The target is the bacterial protein Lmo1659.

Target sequence: MITYYFNNKADDKGRHEVHERTCRYLPENKTEIGVFSSCQDAIRQAKLQHFQKEFDGCFWCSRSCHKG

Starting antibody Fv, with the heavy chain (HC) and light chain (LC) each numbered sequentially: VH: EVQLVESGGGLVQPGGSLRLSCAASGFTFSSYNMNWVRQAPGKGLEWVGEIAKKSSFYTTHYAESVKGRFTISRDDSKNSLYLQMNSLKTEDTAVYYCARTPFTVVGGKIKILEDHPWGQGTTVTVSS VL: DIVMTQTPLSLSVTPGQPASISCKSSQSFLHKKALPLFNWVLQKPGQSPQRLIYEVSKRASGVPDRFSGSGSGTDFTLKISRVEAEDVGVYYCMQAPLTDTFGQGTKLEIK

The two are predicted to dock like this:
């Protein structure tokens, strides 16, 4: 279980990247999602709380959720 | 002018401990992740570890060769980076450099910085 | 973990002649997030390492245009079109930011 965050700034495809607390590329301008055992669960919760936002997993720390 | 100055190197016996320091100036130290890199005599560069800035919760990462023996810390109020080395081995003999991470994260993108600030190094010799 | 394998490990070059250094990574850099992280550093004798090439092919400030980088996937190349005496040192490929792995280094000497 680890804390997940999303970048407040969307990427070039309008998606907010999701990162683990320990990610080496963790953005400064971020919002905490909560504590989860997977990026899939973190993204699901982020979508529920921020239904108008799109999310993508970080290529490095959340690769199984990364769509590019 | 960006400066990184390492200190605290010396001669130590195997199994001993040593603490290295790196004094930073010329940039906002608290805004950057910081690294230790070492170079054994006549060998190539080897990354030792990294400590993140405060907004990334001071998260540390270590090379497998030093994990459990070395601890990186920082004091942003003193613009200082530290490497605590315990259970030293002869293979830890090297010049130790501190270095500023050469990237930032801007608007959801990794921006690679052109500059690559390194210190001059401090020598650690682990020998009987 | 990324393993970077450089060839050759040593070069001896007559001034004015070209030089070429290869780096192979154990993992592909084809993804757009990974490719910009590939770079080269140079450690001149008695000096700390300095950035030479970043984002595969971009020269750092102050680096002469005789240096060029190229590559994709797992295969990357650093070329020097005309080696000069000041180019001596050890060239490393690496992933930026500083990561778990440097290449072994390639020592360039003047013949």
């Amino acid at each position: 279980m680890i804390t997940y965050y999303f970048n407040n700034k969307a990427d070039d495809k309008g998606r907010h990247e999701v990162h683990e607390r320990t990610c080496r590329y963790l953005p400064e301008n971020k919002t905490e999602i909560g504590v989860f055992s997977s990026c899939q669960d973190a993204i699901r919760q982020a979508k529920l709380q921020h239904f108008q936002k799109e999310f993508d997993g970080c290529f490095w720390c959340s690769r199984s959720c990364h769509k590019g | 002018e960006v400066q990184l100055v390492e200190s605290g190197g010396g001669l130590v016996q195997p199994g001993g401990s040593l603490r290295l320091s790196c004094a930073a100036s010329g940039f906002t130290f608290s805004s950057y992740n910081m690294n230790w890199v070492r170079q054994a005599p006549g060998k190539g560069l080897e990354w030792v570890g990294e400590i993140a800035k405060k907004s990334s919760f001071y998260t540390t990462h270590y090379a497998e060769s030093v994990k459990g023996r070395f601890t990186i810390s920082r004091d942003d109020s003193k613009n200082s980076l530290y490497l605590q080395m315990n259970s030293l081995k002869t293979e830890d003999t090297a010049v130790y450099y501190c270095a500023r991470t050469p990237f930032t994260v801007v608007g959801g993108k990794i921006k690679i910085l052109e500059d690559h600030p390194w210190g001059q190094g401090t020598t650690v010799t682990v020998s009987s | 973990d990324i393993v970077m394998t450089q060839t050759p490990l040593s070069l001896s070059v007559t001034p004015g002649q070209p030089a070429s250094i290869s780096c192979k990574s154990s993992q592909s850099f084809l993804h757009k997030k990974a490719l910009p992280l590939f770079n080269w550093v140079l450690q001149k004798p008695g000096q700390s390492p300095q950035r030479l090439i970043y984002e595969v092919s971009k020269r750092a400030s102050g680096v002469p245009d005789r240096f060029s980088g190229s590559g994709s996937g797992t295969d990357f190349t650093l070329k020097i079109s005309r080696v000069e005496a000041e180019d001596v040192g050890v060239y490393y490929c690496m992933q930026a930011p500083l990561t778990d792995t440097f290449g072994q280094g390639t020592k360039l000497e003047i013949k």

All structures and effects on binding described here are computed predictions, and none is an experimental measurement.

## Variant 1

Problem: What does HC A52Y, in CDR-H2, do to the starting design?

Solution: The modelled interaction gets much stronger, and the edit is kept. Alanine has no steady contact, whereas tyrosine rests against target C23 and R24. HC F103 also reaches target R24, and the LC A96 backbone gains hydrogen bonds to target R24 and Y25. This closer fit seems to outweigh the contacts lost by HC S56 and H61.

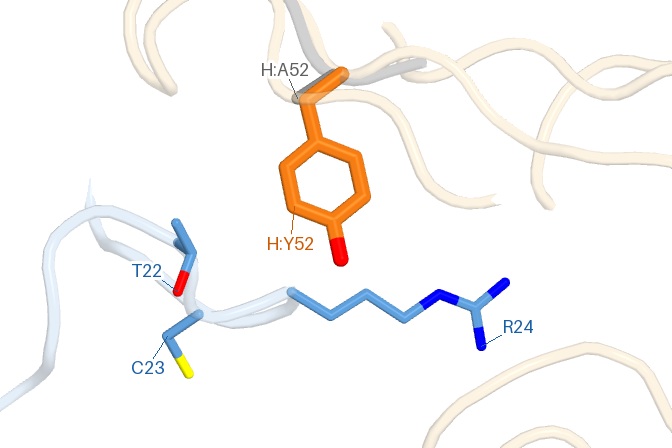
HC A52Y beside target T22, C23 and R24, with the old side chain gray, the new one orange and target residues blue. Throughout, dashed lines are the polar contacts of just the one model drawn; the text counts only contacts that most of the models share.

## Variant 2

Problem: How do LC L37G in CDR-L1 and LC T99V in CDR-L3 fare together?

Solution: The pair is inferior by the score to the best design so far and is dropped. Glycine gives up leucine's contact with target Y25, while valine, like threonine, only grazes target R24. LC A96 also loses its backbone hydrogen bonds to both. Lost nonpolar packing is a plausible cause, but neither edit is tested alone.

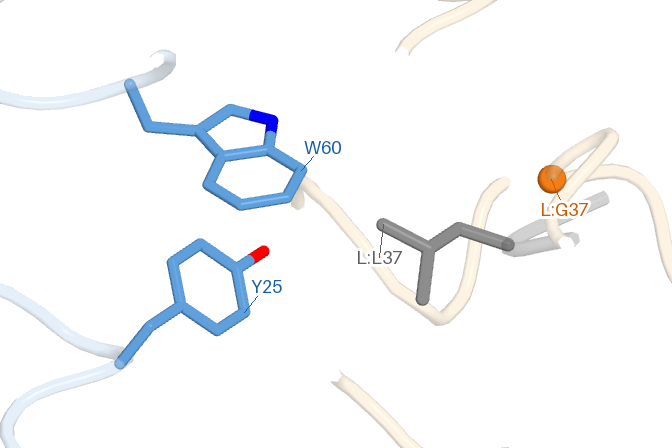
LC L37G with target Y25 and W60.

## Variant 3

Problem: What follows from the charge reversal HC E114R in CDR-H3?

Solution: The score is essentially unchanged, and glutamate stays. Neither side chain holds a contact with the target, which probably explains why either charge is tolerated.

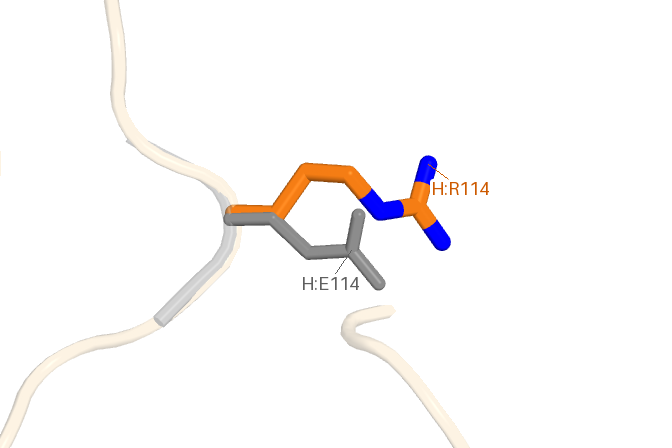
HC E114R, with no target residue near enough to draw.

## Variant 4

Problem: How does the design respond to HC N33T in CDR-H1?

Solution: The modelled interaction gets weaker, so the edit is discarded. Asparagine just brushes target R24, and the shorter, branched threonine has no steady contact. Reach toward this arginine may matter, although so faint a contact explains little.

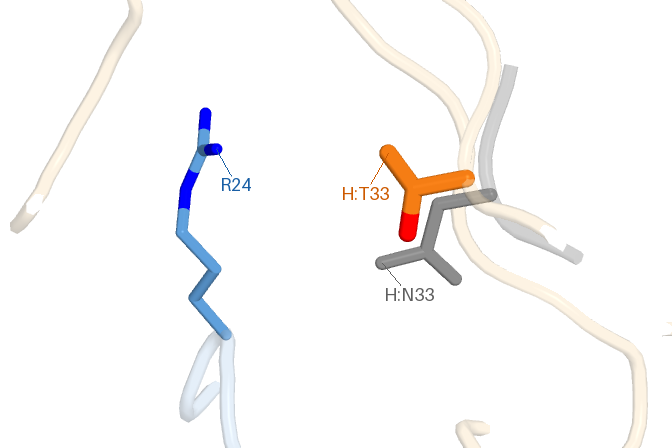
HC N33T near target R24.

## Variant 5

Problem: What is the effect of HC E50Y in CDR-H2?

Solution: This variant is far inferior by the score and is set aside. Glutamate forms a salt bridge with target R24. With tyrosine, the complex cannot be placed reliably, so its contacts are unknown. The likely difficulty is that a bulky neutral ring replaces the negative charge that complements the arginine.

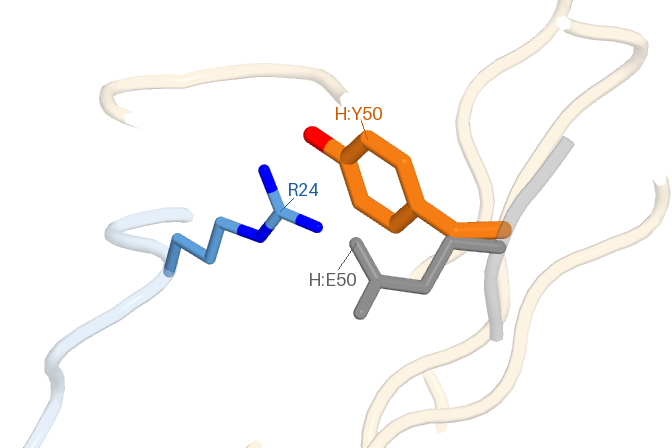
HC E50Y with target R24.

## Variant 6

Problem: What happens when HC N33H in CDR-H1 accompanies LC P97G in CDR-L3?

Solution: The modelled interaction gets stronger, and both edits are carried forward. Histidine hydrogen-bonds to the backbone of target R24, a residue that asparagine only skims. Glycine loses proline's contact with target W60, but keeps the backbone hydrogen bond to target Y25 and adds another to R24. Unlike proline, glycine is flexible and has a backbone NH, which may help the loop fit. Either edit, or both, could account for the gain.

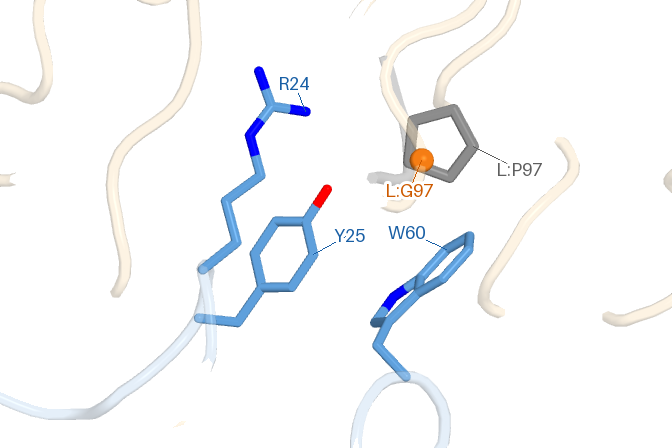
LC P97G among target R24, Y25 and W60.

## Variant 7

Problem: How does HC Y52N, in CDR-H2, compare with the best design so far?

Solution: The two are about level by the score, and tyrosine remains. Asparagine trades the ring's packing against target C23 and R24 for a hydrogen bond to the target T22 backbone. HC H61 also engages target T22, and HC H33 settles against target R24. These contacts appear to compensate, so an aromatic ring is not essential in this setting.

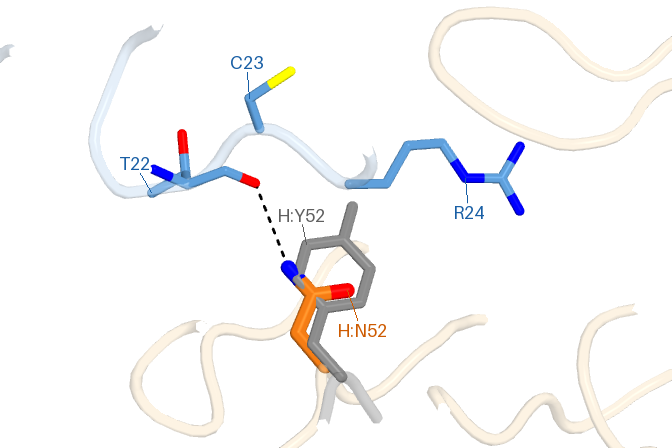
HC Y52N next to target T22, C23 and R24.

## Variant 8

Problem: What comes of LC T99Y in CDR-L3?

Solution: The modelled interaction holds steady, and the edit is not adopted. Despite its size, tyrosine meets target R24 as faintly as threonine does. Target W60 gains contact with HC I110 and LC K33 and loses it with LC A34, with no evident net benefit.

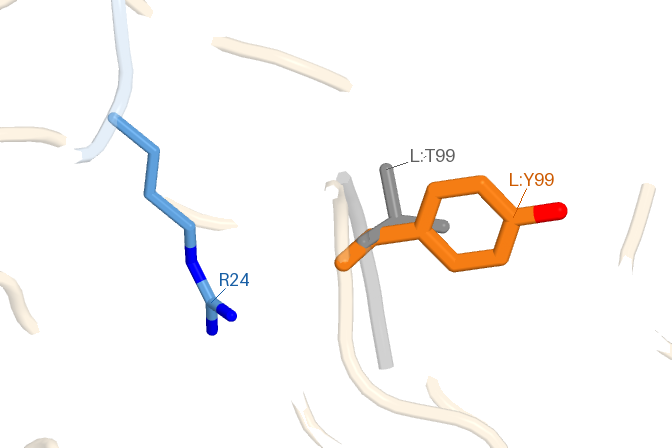
LC T99Y near target R24.

## Variant 9

Problem: What do HC G107Q and HC K109L, both in CDR-H3, do together?

Solution: The score hardly moves, and neither is retained. Glutamine preserves glycine's backbone hydrogen bond to target N7 and also leans on target K9. Leucine forfeits lysine's salt bridge with target D12. The gain and loss may cancel, or both may be minor.

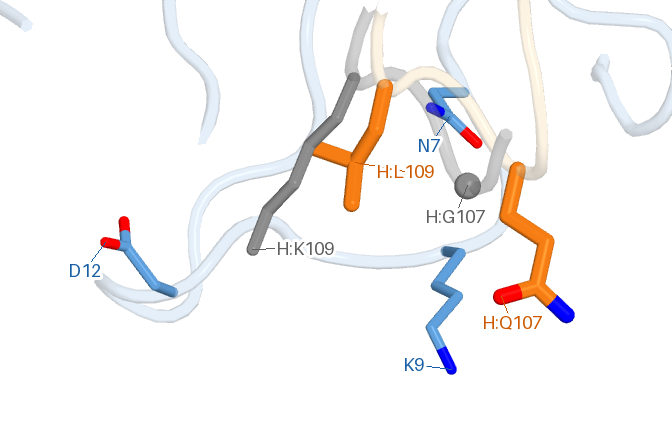
HC G107Q and K109L with target N7, K9 and D12.

## Variant 10

Problem: How does HC V105E in CDR-H3 turn out?

Solution: It is superior by the score and becomes part of the best design so far. Valine lies against target Y25, whereas glutamate reaches target P27 and hydrogen-bonds to the target E28 backbone. The HC G108 backbone gains a hydrogen bond to target N7, and HC H33 adds packing against target R24. These gains presumably outweigh any repulsion from the nearby negative charge of target E28.

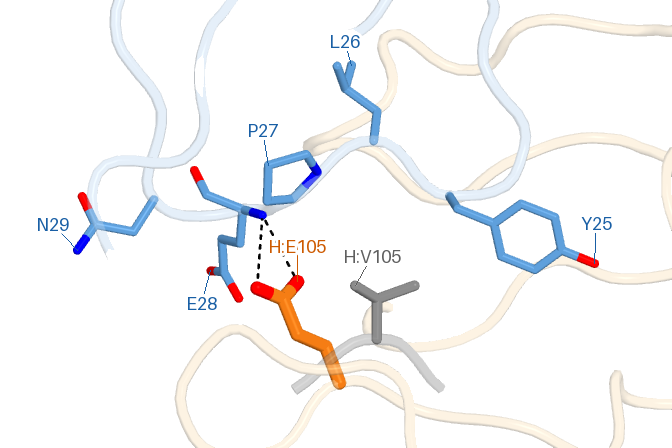
HC V105E alongside target Y25, L26, P27, E28 and N29.

## Variant 11

Problem: What is the result of LC H31V in CDR-L1?

Solution: Predicted binding is about the same, and histidine stays. Valine still touches target F59 but lacks histidine's packing and hydrogen bond with target H66. This suggests that the H66 contact contributes little.

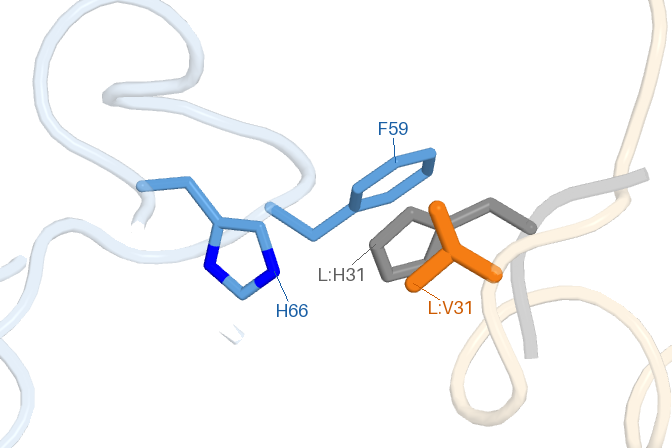
LC H31V with target F59 and H66.

## Variant 12

Problem: Where does combining LC H31W in CDR-L1 with LC D100Y in CDR-L3 lead?

Solution: The modelled interaction gets weaker, and both edits are dropped. Tryptophan keeps contact with target F59 and loses H66, while tyrosine replaces aspartate's salt bridge to target R24 with a glancing touch. LC A34, L37 and A96 lose contacts with target F59, W60 and Y25, respectively. Since variant 11 tolerates losing target H66, the salt bridge is the likelier cause, although tryptophan's bulk may also disturb its loop.

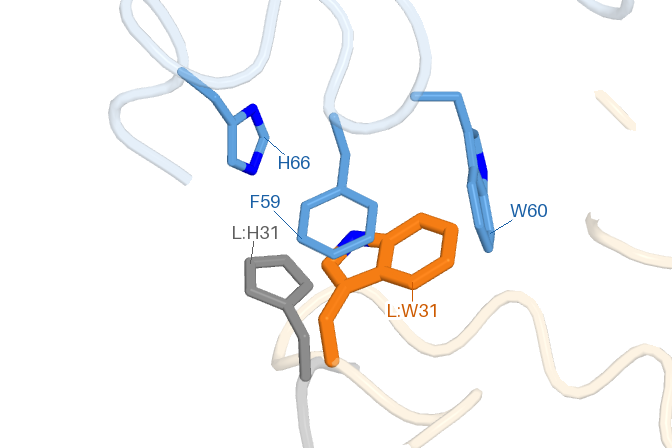
LC H31W beside target F59, W60 and H66.

## Variant 13

Problem: How does LC A96S in CDR-L3 affect the design?

Solution: It is comparable by the score, so alanine is retained. Both residues hydrogen-bond to target R24 and Y25 through their backbone, which probably makes these small side chains interchangeable.

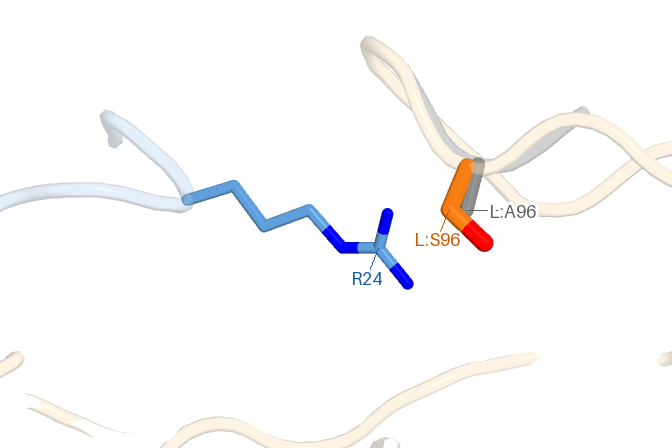
LC A96S next to target R24.

## Variant 14

Problem: What happens with HC E105K in CDR-H3 plus LC G97A in CDR-L3?

Solution: The modelled interaction gets much weaker, and neither edit is kept. Lysine leaves target P27 and E28, forms a salt bridge with target E17, and meets target Y25 through packing and a hydrogen bond to its backbone. LC K33 loses its own salt bridge to target E17, and HC G108 its bond to target N7. Alanine lacks glycine's backbone hydrogen bond to target R24, though LC L98 picks one up. The lysines may compete for the same acid, or the added methyl may constrain CDR-L3; the paired edits leave the cause open.

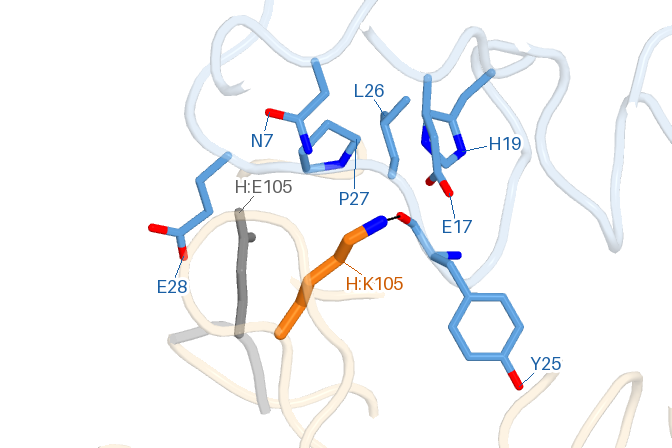
HC E105K with nearby target residues, including E17, Y25, P27 and E28.

## Variant 15

Problem: What does LC T99S in CDR-L3 do?

Solution: The modelled interaction is practically unaltered, and threonine stays. Serine and threonine both sit at the fringe of target R24, so the missing methyl group seems unimportant.

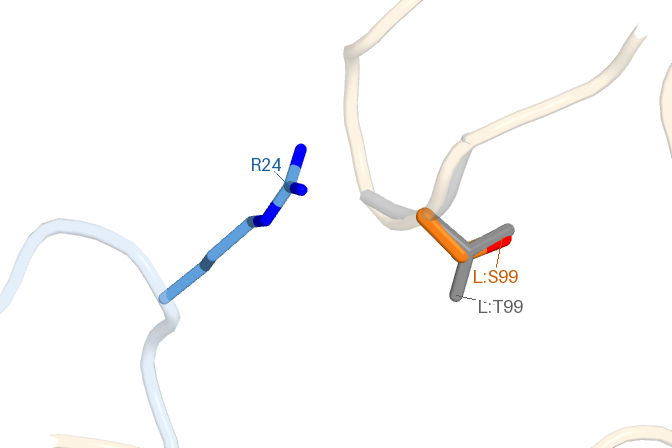
LC T99S near target R24.

## The resulting design

The best design overall is variant 10, which carries HC N33H, HC A52Y, HC V105E and LC P97G. It is far superior to the start by the score, and its interface is predicted with confidence.

Final sequence: VH: EVQLVESGGGLVQPGGSLRLSCAASGFTFSSYHMNWVRQAPGKGLEWVGEIYKKSSFYTTHYAESVKGRFTISRDDSKNSLYLQMNSLKTEDTAVYYCARTPFTEVGGKIKILEDHPWGQGTTVTVSS VL: DIVMTQTPLSLSVTPGQPASISCKSSQSFLHKKALPLFNWVLQKPGQSPQRLIYEVSKRASGVPDRFSGSGSGTDFTLKISRVEAEDVGVYYCMQAGLTDTFGQGTKLEIK

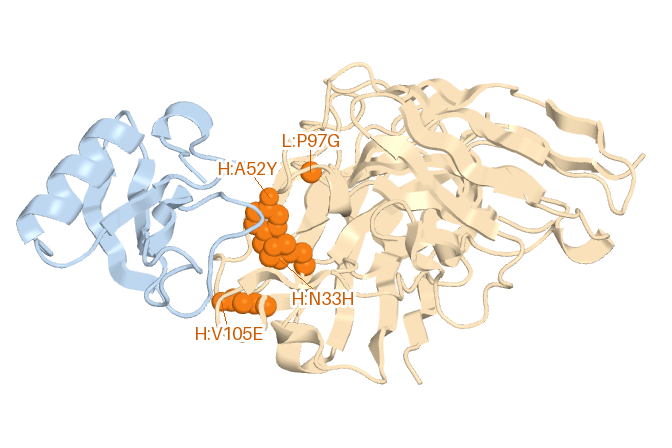
The final complex, with the target pale blue, the binder pale orange and side chains that differ from the start as orange spheres.

## What this target wants

The predictions favor a binder that surrounds target R24 and hydrogen-bonds to the target backbone nearby. Acids at HC 50 and LC 100 complement the arginine's charge. HC 52 does best with a side chain that reaches the target, whether tyrosine for packing or asparagine for hydrogen bonding. Histidine at HC 33 and glycine at LC 97 are favored as a pair, a small residue suits LC 96, and glutamate at HC 105 extends contact to target P27 and E28.

Nonpolar packing flanks this center: HC F57 against target Y5 and L26, HC F103 and I110 against target Y25, and LC A34, L37 and L98 against target W60. None of these is tested alone. LC 99 and HC 114 tolerate the single edits tried, and LC 31 accepts valine.

The predictions argue against tyrosine at HC 50 and threonine at HC 33. Less certainly, because the evidence comes from paired edits, they also disfavor losing the acid at LC 100, glycine at LC 37, and lysine at HC 105 combined with alanine at LC 97.